The surface that this nanobody covered on its target, a DUF4426 domain-containing protein from unclassified Oleiphilus, ran across several strands and onto the helices and loops beside them. It mixed aromatic and aliphatic side chains with polar and charged ones.

Target sequence: MNSAMIRTLTSLIFLLTTFLSVAANAEKKEVFPGPDGSDYEVHYIAFASTFLDEEVARQYQLVRSRSLGLVNISIIKVDKEGKRKAVGGSVQAEMINEIRQSQFLSFQQVIEGDAIYYLAQLQYREGDLLTFDVTVYPQGGTQPLKLRFTQNFYND

Starting binder sequence: QLQLVESGGGLVQAGGSMRLSCAASRNVLQYPVGWHRQAPGKQRELVAKILLFFPGYADSVKGRFTISRDNTKNTVYLQMNSLKVEDTAVYYCAARTPDTSEPYWGQGTQVTVSS

Predicted starting complex, target first:
Amino acid sequence: MNSAMIRTLTSLIFLLTTFLSVAANAEKKEVFPGPDGSDYEVHYIAFASTFLDEEVARQYQLVRSRSLGLVNISIIKVDKEGKRKAVGGSVQAEMINEIRQSQFLSFQQVIEGDAIYYLAQLQYREGDLLTFDVTVYPQGGTQPLKLRFTQNFYND
Amino acid sequence: QLQLVESGGGLVQAGGSMRLSCAASRNVLQYPVGWHRQAPGKQRELVAKILLFFPGYADSVKGRFTISRDNTKNTVYLQMNSLKVEDTAVYYCAARTPDTSEPYWGQGTQVTVSS
Repeated sequence: MNSAMIRTLTSLIFLLTTFLSVAANAEKKEVFPGPDGSDYEVHYIAFASTFLDEEVARQYQLVRSRSLGLVNISIIKVDKEGKRKAVGGSVQAEMINEIRQSQFLSFQQVIEGDAIYYLAQLQYREGDLLTFDVTVYPQGGTQPLKLRFTQNFYND
Repeated sequence: QLQLVESGGGLVQAGGSMRLSCAASRNVLQYPVGWHRQAPGKQRELVAKILLFFPGYADSVKGRFTISRDNTKNTVYLQMNSLKVEDTAVYYCAARTPDTSEPYWGQGTQVTVSS
């Protein structure tokens, strides 16, 4: 495990700053129009199960392994006043490797207070670049929400 | 760019409680977030971490500290109870995003526990 390194975001705050910094968006989400002027935000992350402490993985009955990863999908509804709340739904995802072999993921819902998570386990090989085609049917929504993202999986 | 701002630090008597906040400039709903601390003359150490809803704690704080998050406010909290003088440190919030190899760090908030 690499030592934590201090990283400082350098922002130039200057009186005559005219430079435009189009920094890559680090947020892992897609935004979709919803009913009645609302938006749905679909938040996603995929990671190796070895990121979890062994005792935490055991507590949640997750397998921690150098060949198993996790995908989380979370759905946030943002109403027209800007109020944000987690919503449930149906989540489907197809995982596709670099030689176009695919499999569907099985999601389970986890509710923690007001938060709602959709977790799926996946199998990967060291160095895999995996593509995820995700379809979300939010509760109360009228159309499926579709997104695609990629993730490299490495063991260290 | 992600910015992290810690708040809530200050002076507290031993045995007391304090809550730290780490406000993110944008969405950290899916990011692993950690609290680290650095006492004078010591190395920075991990205190607590959270990924989604999965917490983790250093042994020295288990049972006394609780990490949590409010995904609607892009904020992570550290509730510190039964504080000890040895908890005196600058507390830093850090977030790891999959798009970079290095964490983003806040500027820190001082916690001083007096006997």

All structures and changes in binding came from computation, not measurement. Residues are numbered sequentially along each chain, not by an antibody convention. Each mutant was made from, and compared with, the best design so far, called the reference.

## Binder position 98

The mutant with serine in place of Pro98 was predicted to bind more strongly than the starting design, and became the reference. The proline, in CDR3, had rested against target Lys28, whereas serine found no lasting partner. The contacts did not explain the gain.

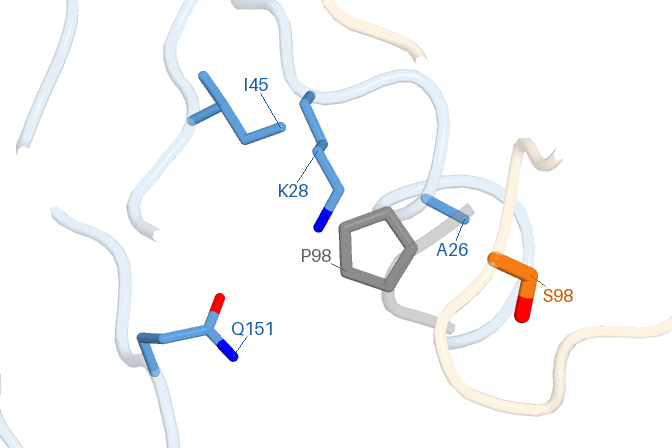
Serine (orange) in place of binder Pro98 (gray), with target Ala26, Lys28, Ile45 and Gln151 (blue). Dashes in these pictures mark polar contacts in a single prediction; the text follows the consensus of the predictions, so the two can differ.

## Binder positions 49 and 57

With arginine in place of Lys49 and threonine in place of Tyr57, predicted binding came out weaker. Arginine reproduced lysine's salt bridge to target Asp53 and its contacts with target Phe51, while position 57 still only grazed Asp53. Elsewhere, binder Phe54 parted from target Leu119, but neither CDR2 mutation could be singled out.

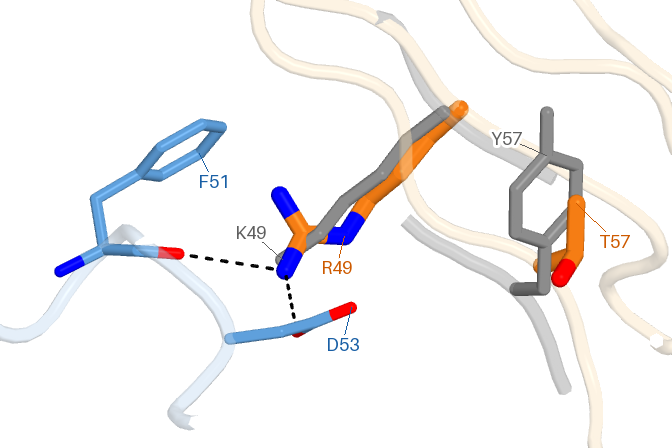
Arginine and threonine in place of binder Lys49 and Tyr57, with target Phe51 and Asp53.

## Binder positions 26 and 53

The computed consequence of glycine in place of Arg26 and proline in place of Phe53 was roughly preserved binding, and the reference stood. Glycine gave up contact with target Glu27. Proline lost target Val110 and Leu119 but kept Tyr60, Glu112 and Tyr117, and a new hydrogen bond from its backbone to Tyr60 may have compensated.

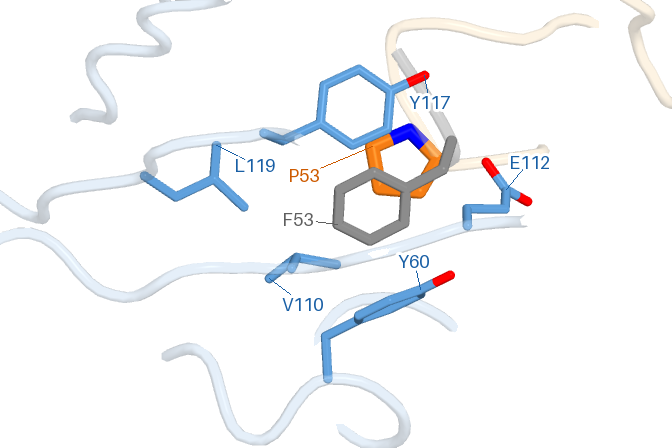
Proline in place of binder Phe53, with target Tyr60, Val110, Glu112, Tyr117 and Leu119.

## Binder positions 32 and 54

For leucines in place of Pro32 and Phe54, the prediction was improved binding, and both were carried forward. Leu32 lay against target Phe51, as proline had. Leu54 released target Phe47 and Leu119 but stayed on target Leu52, Val56, Tyr60 and Leu62, a nonpolar patch suited to an aliphatic chain. With contacts also lost elsewhere, the gain had no evident source in either mutation.

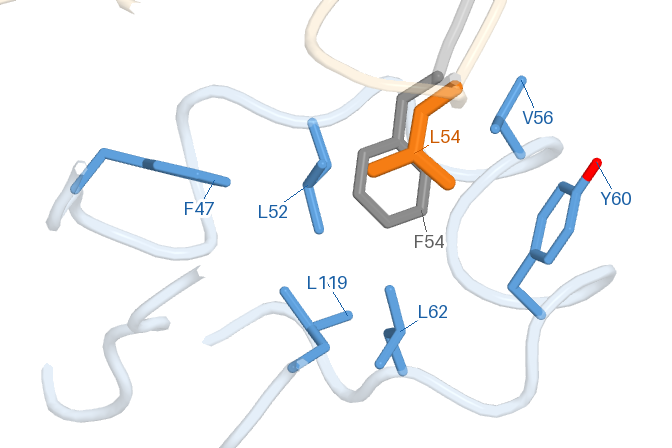
Leucine in place of binder Phe54, with target Leu52, Val56, Tyr60 and Leu62.

## Binder position 55

The mutant with tyrosine in place of Pro55 behaved in the model as a compromised binder. Proline had only brushed target Asp53 and Val56, and the tyrosine's backbone gained a hydrogen bond to target Tyr60. Accommodating the large ring perhaps cost more than that bond returned.

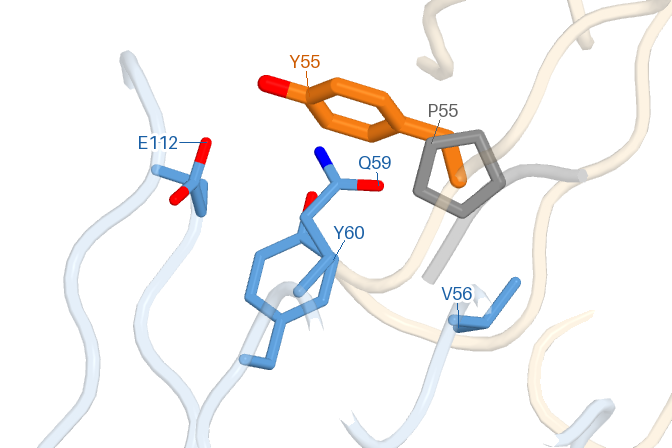
Tyrosine in place of binder Pro55, with target Val56, Gln59 and Tyr60.

## Binder positions 52 and 96

The mutant with phenylalanine in place of Leu52 and tryptophan in place of Arg96 was predicted to be a far weaker binder. Leucine had nestled against target Phe47, Asn72 and Tyr117, and arginine against target Phe51. The mutant could not be placed reliably on the target, possibly because one or both rings crowded the interface.

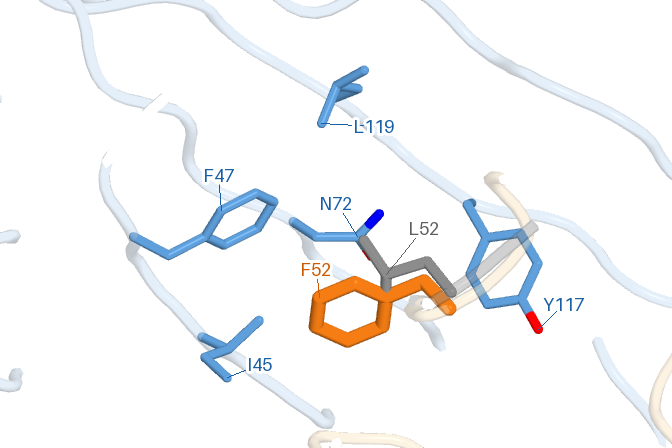
Phenylalanine in place of binder Leu52, with target Phe47, Asn72 and Tyr117.

## Binder position 52 alone

With histidine in place of Leu52, computed binding came out far weaker, and again no dependable arrangement emerged. The site between target Phe47 and Tyr117 seemed to suit a branched hydrocarbon much better than a flat, polar ring.

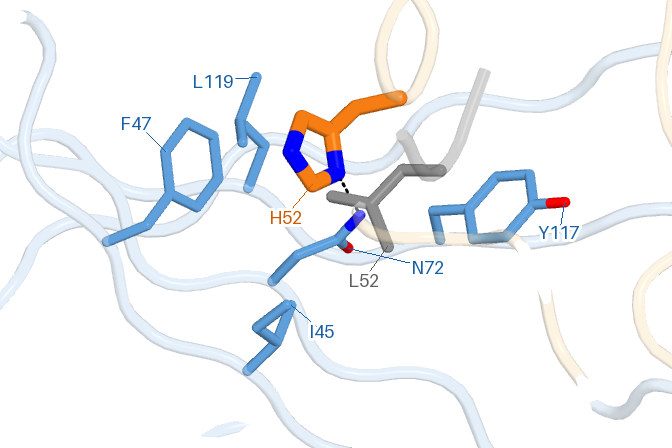
Histidine in place of binder Leu52, with target Phe47, Asn72 and Tyr117.

## Binder positions 27 and 30

The predicted consequence of serine in place of Asn27 and methionine in place of Gln30 was weakened binding. Asparagine had hydrogen-bonded to target His43, which the shorter serine scarcely reached. Methionine met target His43, Tyr44 and Ile45, abandoning glutamine's contact with target Lys28 and its hydrogen bond to the Glu27 backbone. Either lost amide could have mattered.

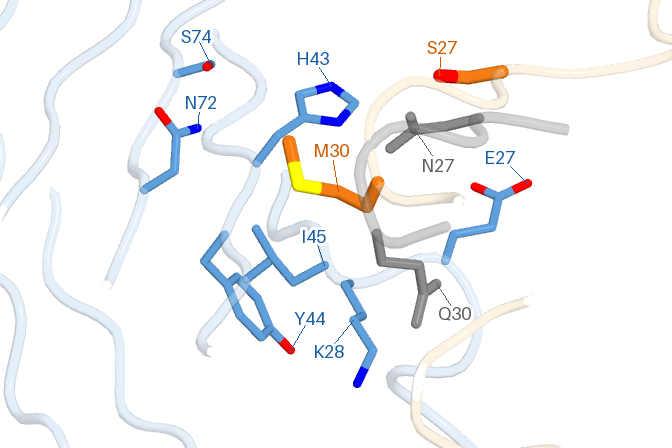
Serine and methionine in place of binder Asn27 and Gln30, with target Glu27, Lys28, His43 and Ile45.

## Binder position 98 again

For asparagine in place of Ser98, the prediction was weaker binding than for the reference. Serine by now touched target Phe51, and asparagine did too, so the contacts left the loss unexplained.

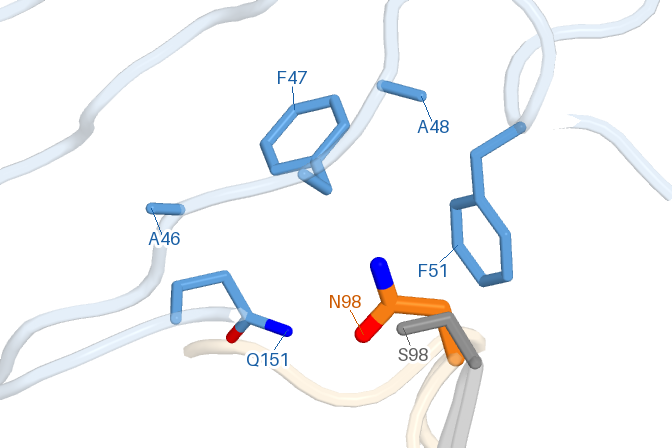
Asparagine in place of binder Ser98, with target Phe47, Phe51 and Gln151.

## Binder position 26

The mutant with phenylalanine in place of Arg26 behaved in the model as a severely compromised binder. Arginine's salt bridge to target Glu27 vanished, and the ring found no steady partner. Hydrogen bonds from binder Asn71 to target Tyr117 and binder Asp99 to target Gln151 also disappeared. Since glycine had been tolerated alongside another mutation, disruption by the ring seemed a likelier cause than lost charge alone.

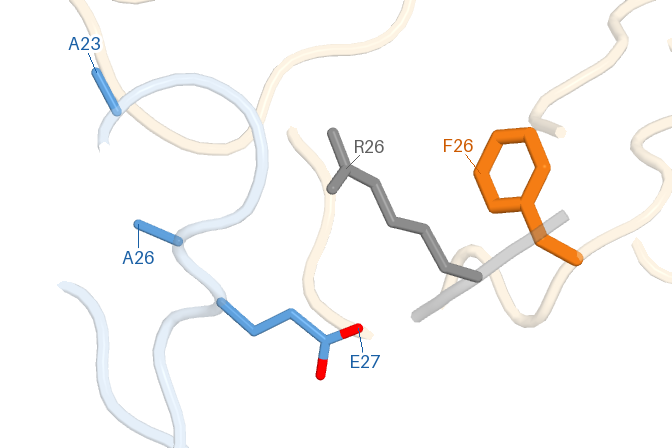
Phenylalanine in place of binder Arg26, with target Ala23, Ala26 and Glu27.

## Binder position 29

The mutant with glutamate in place of Leu29 was predicted to be a weaker binder. It traded packing against target His43 for a hydrogen bond to target Tyr117. Among other shifts, binder Asn27 and Asn71 lost their own bonds to those residues, suggesting that the carboxylate unsettled an existing network.

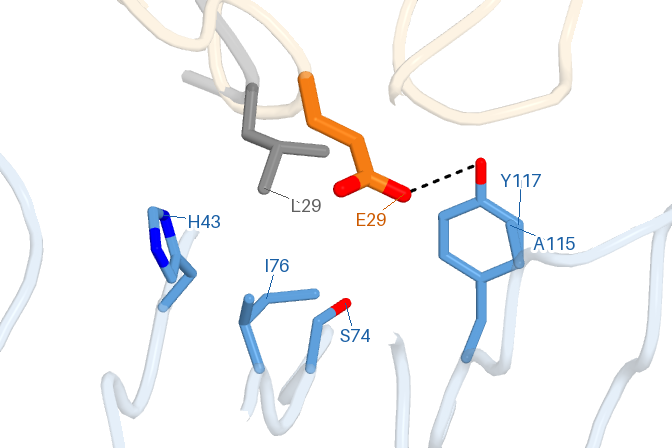
Glutamate in place of binder Leu29, with target His43 and Tyr117.

## Binder position 55 again

With alanine in place of Pro55, predicted binding came out stronger, and this mutant became the reference. Where proline had made only glancing contact, the backbones of binder Ala55 and Phe53 both hydrogen-bonded to target Tyr60. Removing proline's constraint may have let CDR2 settle there without the bulk that tyrosine had brought.

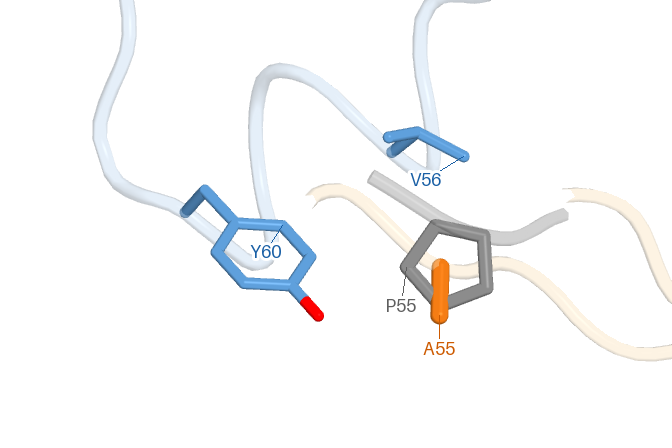
Alanine in place of binder Pro55, with target Val56 and Tyr60.

## A reversion at binder position 98

The computed consequence of proline in place of Ser98 was essentially preserved binding, and serine stayed. Proline kept the contact with target Phe51 and added Phe47. Serine's earlier advantage apparently depended on the rest of the binder, which had since changed.

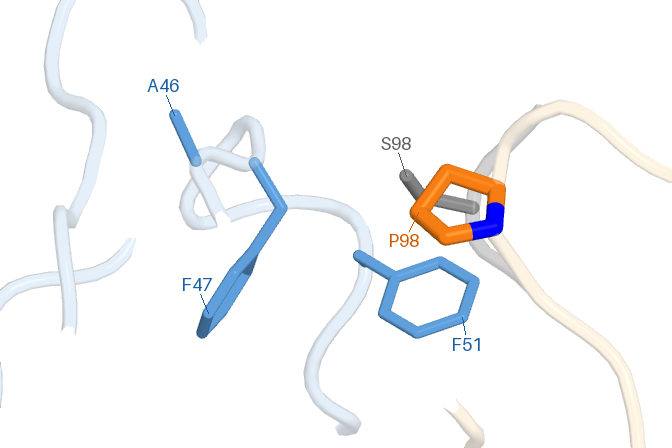
Proline in place of binder Ser98, with target Ala46, Phe47 and Phe51.

## Binder positions 54 and 56

For arginine in place of Leu54 and alanine in place of Gly56, the prediction was greatly weakened binding, with no trustworthy complex. Leucine had covered target Leu52, Tyr60 and Leu62, while glycine had skimmed target Val56. Burying a charge in that nonpolar patch would be costly, though losing glycine's flexibility might also have contributed.

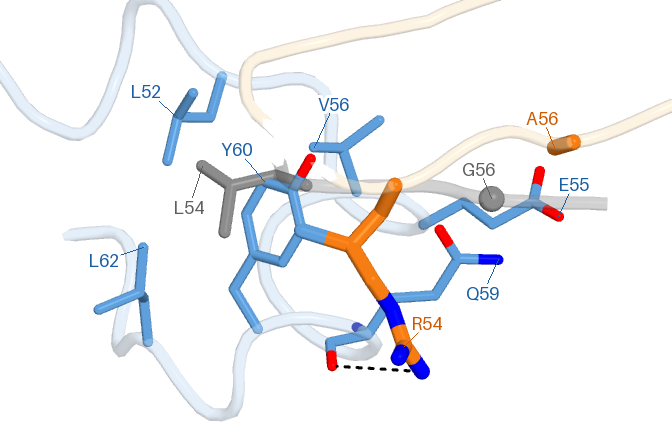
Arginine and alanine in place of binder Leu54 and Gly56, with target Leu52, Val56, Tyr60 and Leu62.

## Binder positions 26 and 55

The mutant with asparagine in place of Arg26 and valine in place of Ala55 behaved in the model much like the reference, which was retained. Asparagine lost the salt bridge but still touched target Glu27, now joined by binder Asn27. Valine preserved the backbone hydrogen bond to target Tyr60, suggesting room for a modest side chain.

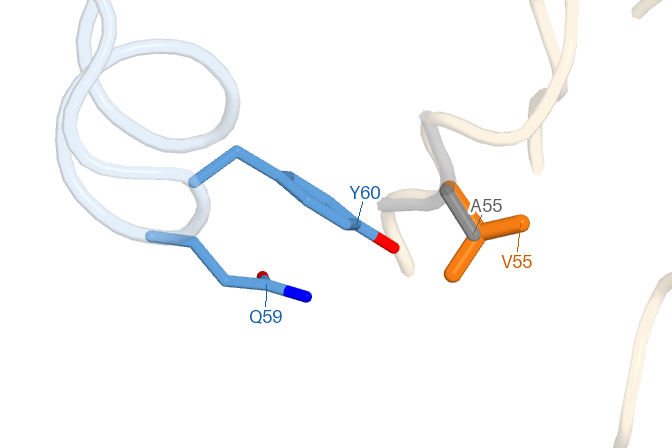
Valine in place of binder Ala55, with target Gln59 and Tyr60.

## Binder position 29 again

The mutant with threonine in place of Leu29 was predicted to be a far weaker binder. Threonine failed to maintain leucine's contact with target His43, and binder Gln30 lost its hold on target Ala26 and Lys28. As with glutamate, removing the nonpolar side chain appeared to loosen neighboring CDR1 contacts.

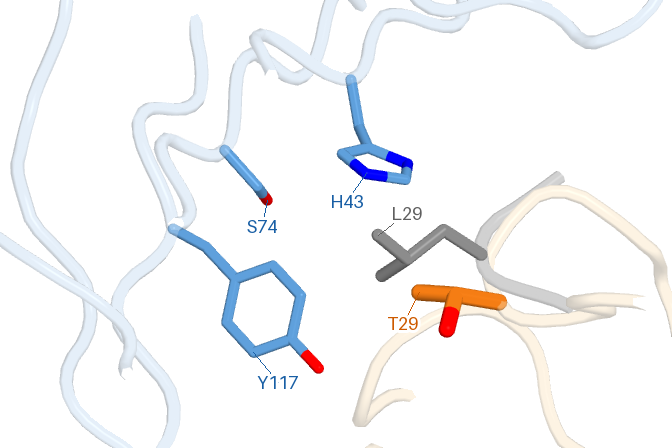
Threonine in place of binder Leu29, with target His43, Ser74 and Tyr117.

## Binder positions 55 and 99

With phenylalanine in place of Ala55 and glutamate in place of Asp99, computed binding came out far weaker. Phenylalanine leaned on target Val56 but lacked the backbone bond to Tyr60. Glutamate lost aspartate's hydrogen bond to target Gln151, touched target Phe51 and approached the like charge of target Asp156. Bulk, repulsion or both could have been responsible.

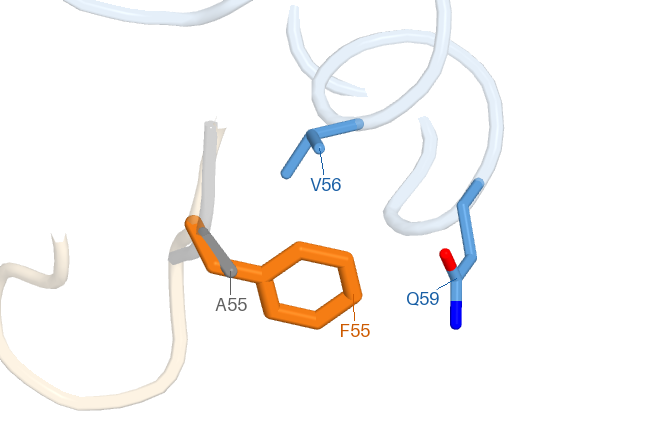
Phenylalanine in place of binder Ala55, with target Val56 and Gln59 and the reference overlaid on the mutant's pose.

## Binder positions 32 and 51

The predicted consequence of histidine in place of Leu32 and glycine in place of Leu51 was greatly weakened binding, and the mutant's placement was uncertain. Both leucines had pressed against target Phe51, and Leu51 against target Phe47 too. Together the mutations probably stripped these rings of nonpolar cover.

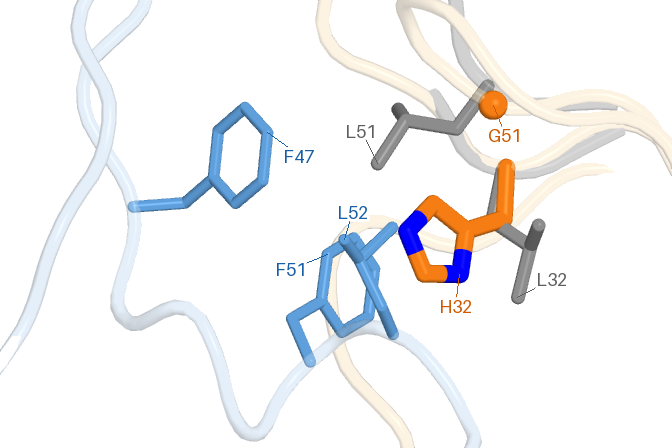
Histidine and glycine in place of binder Leu32 and Leu51, overlaid on the reference's pose, with target Phe47, Phe51 and Leu52.

## The design and its target

The highest-ranked design carried leucines in place of Pro32 and Phe54, alanine in place of Pro55 and serine in place of Pro98. It was predicted to bind far better than the start, through a confidently modelled interface.

Its sequence: QLQLVESGGGLVQAGGSMRLSCAASRNVLQYLVGWHRQAPGKQRELVAKILLFLAGYADSVKGRFTISRDNTKNTVYLQMNSLKVEDTAVYYCAARTSDTSEPYWGQGTQVTVSS

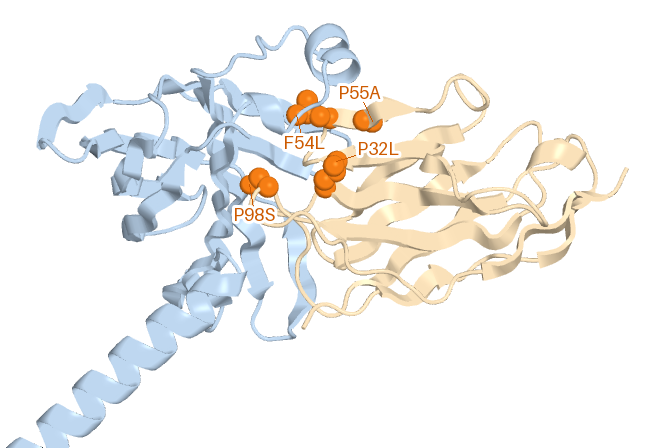
The whole complex, with the target pale blue, the binder pale orange and side chains differing from the start as orange spheres.

The predictions favored a nonpolar core: binder leucines at 32 and 51 on target Phe51, at 52 on target Phe47 and Tyr117, and at 54 on target Leu52, Tyr60 and Leu62. They also favored a small residue at binder position 55, with the CDR2 backbone bonded to target Tyr60, and leucine at 29 against target His43. Around this core, binder Asn27, Gln30, Asn71 and Asp99 supplied hydrogen bonds, and Lys49 and Lys62 paired with target Asp53 and Glu55.

Within the binder, the predictions disfavored aromatic rings at 26, 52 and 55 and polar replacements at 29. On the less certain evidence of paired mutations, they also argued against a charge at 54, a longer acid at 99, and giving up the leucines at 32 and 51.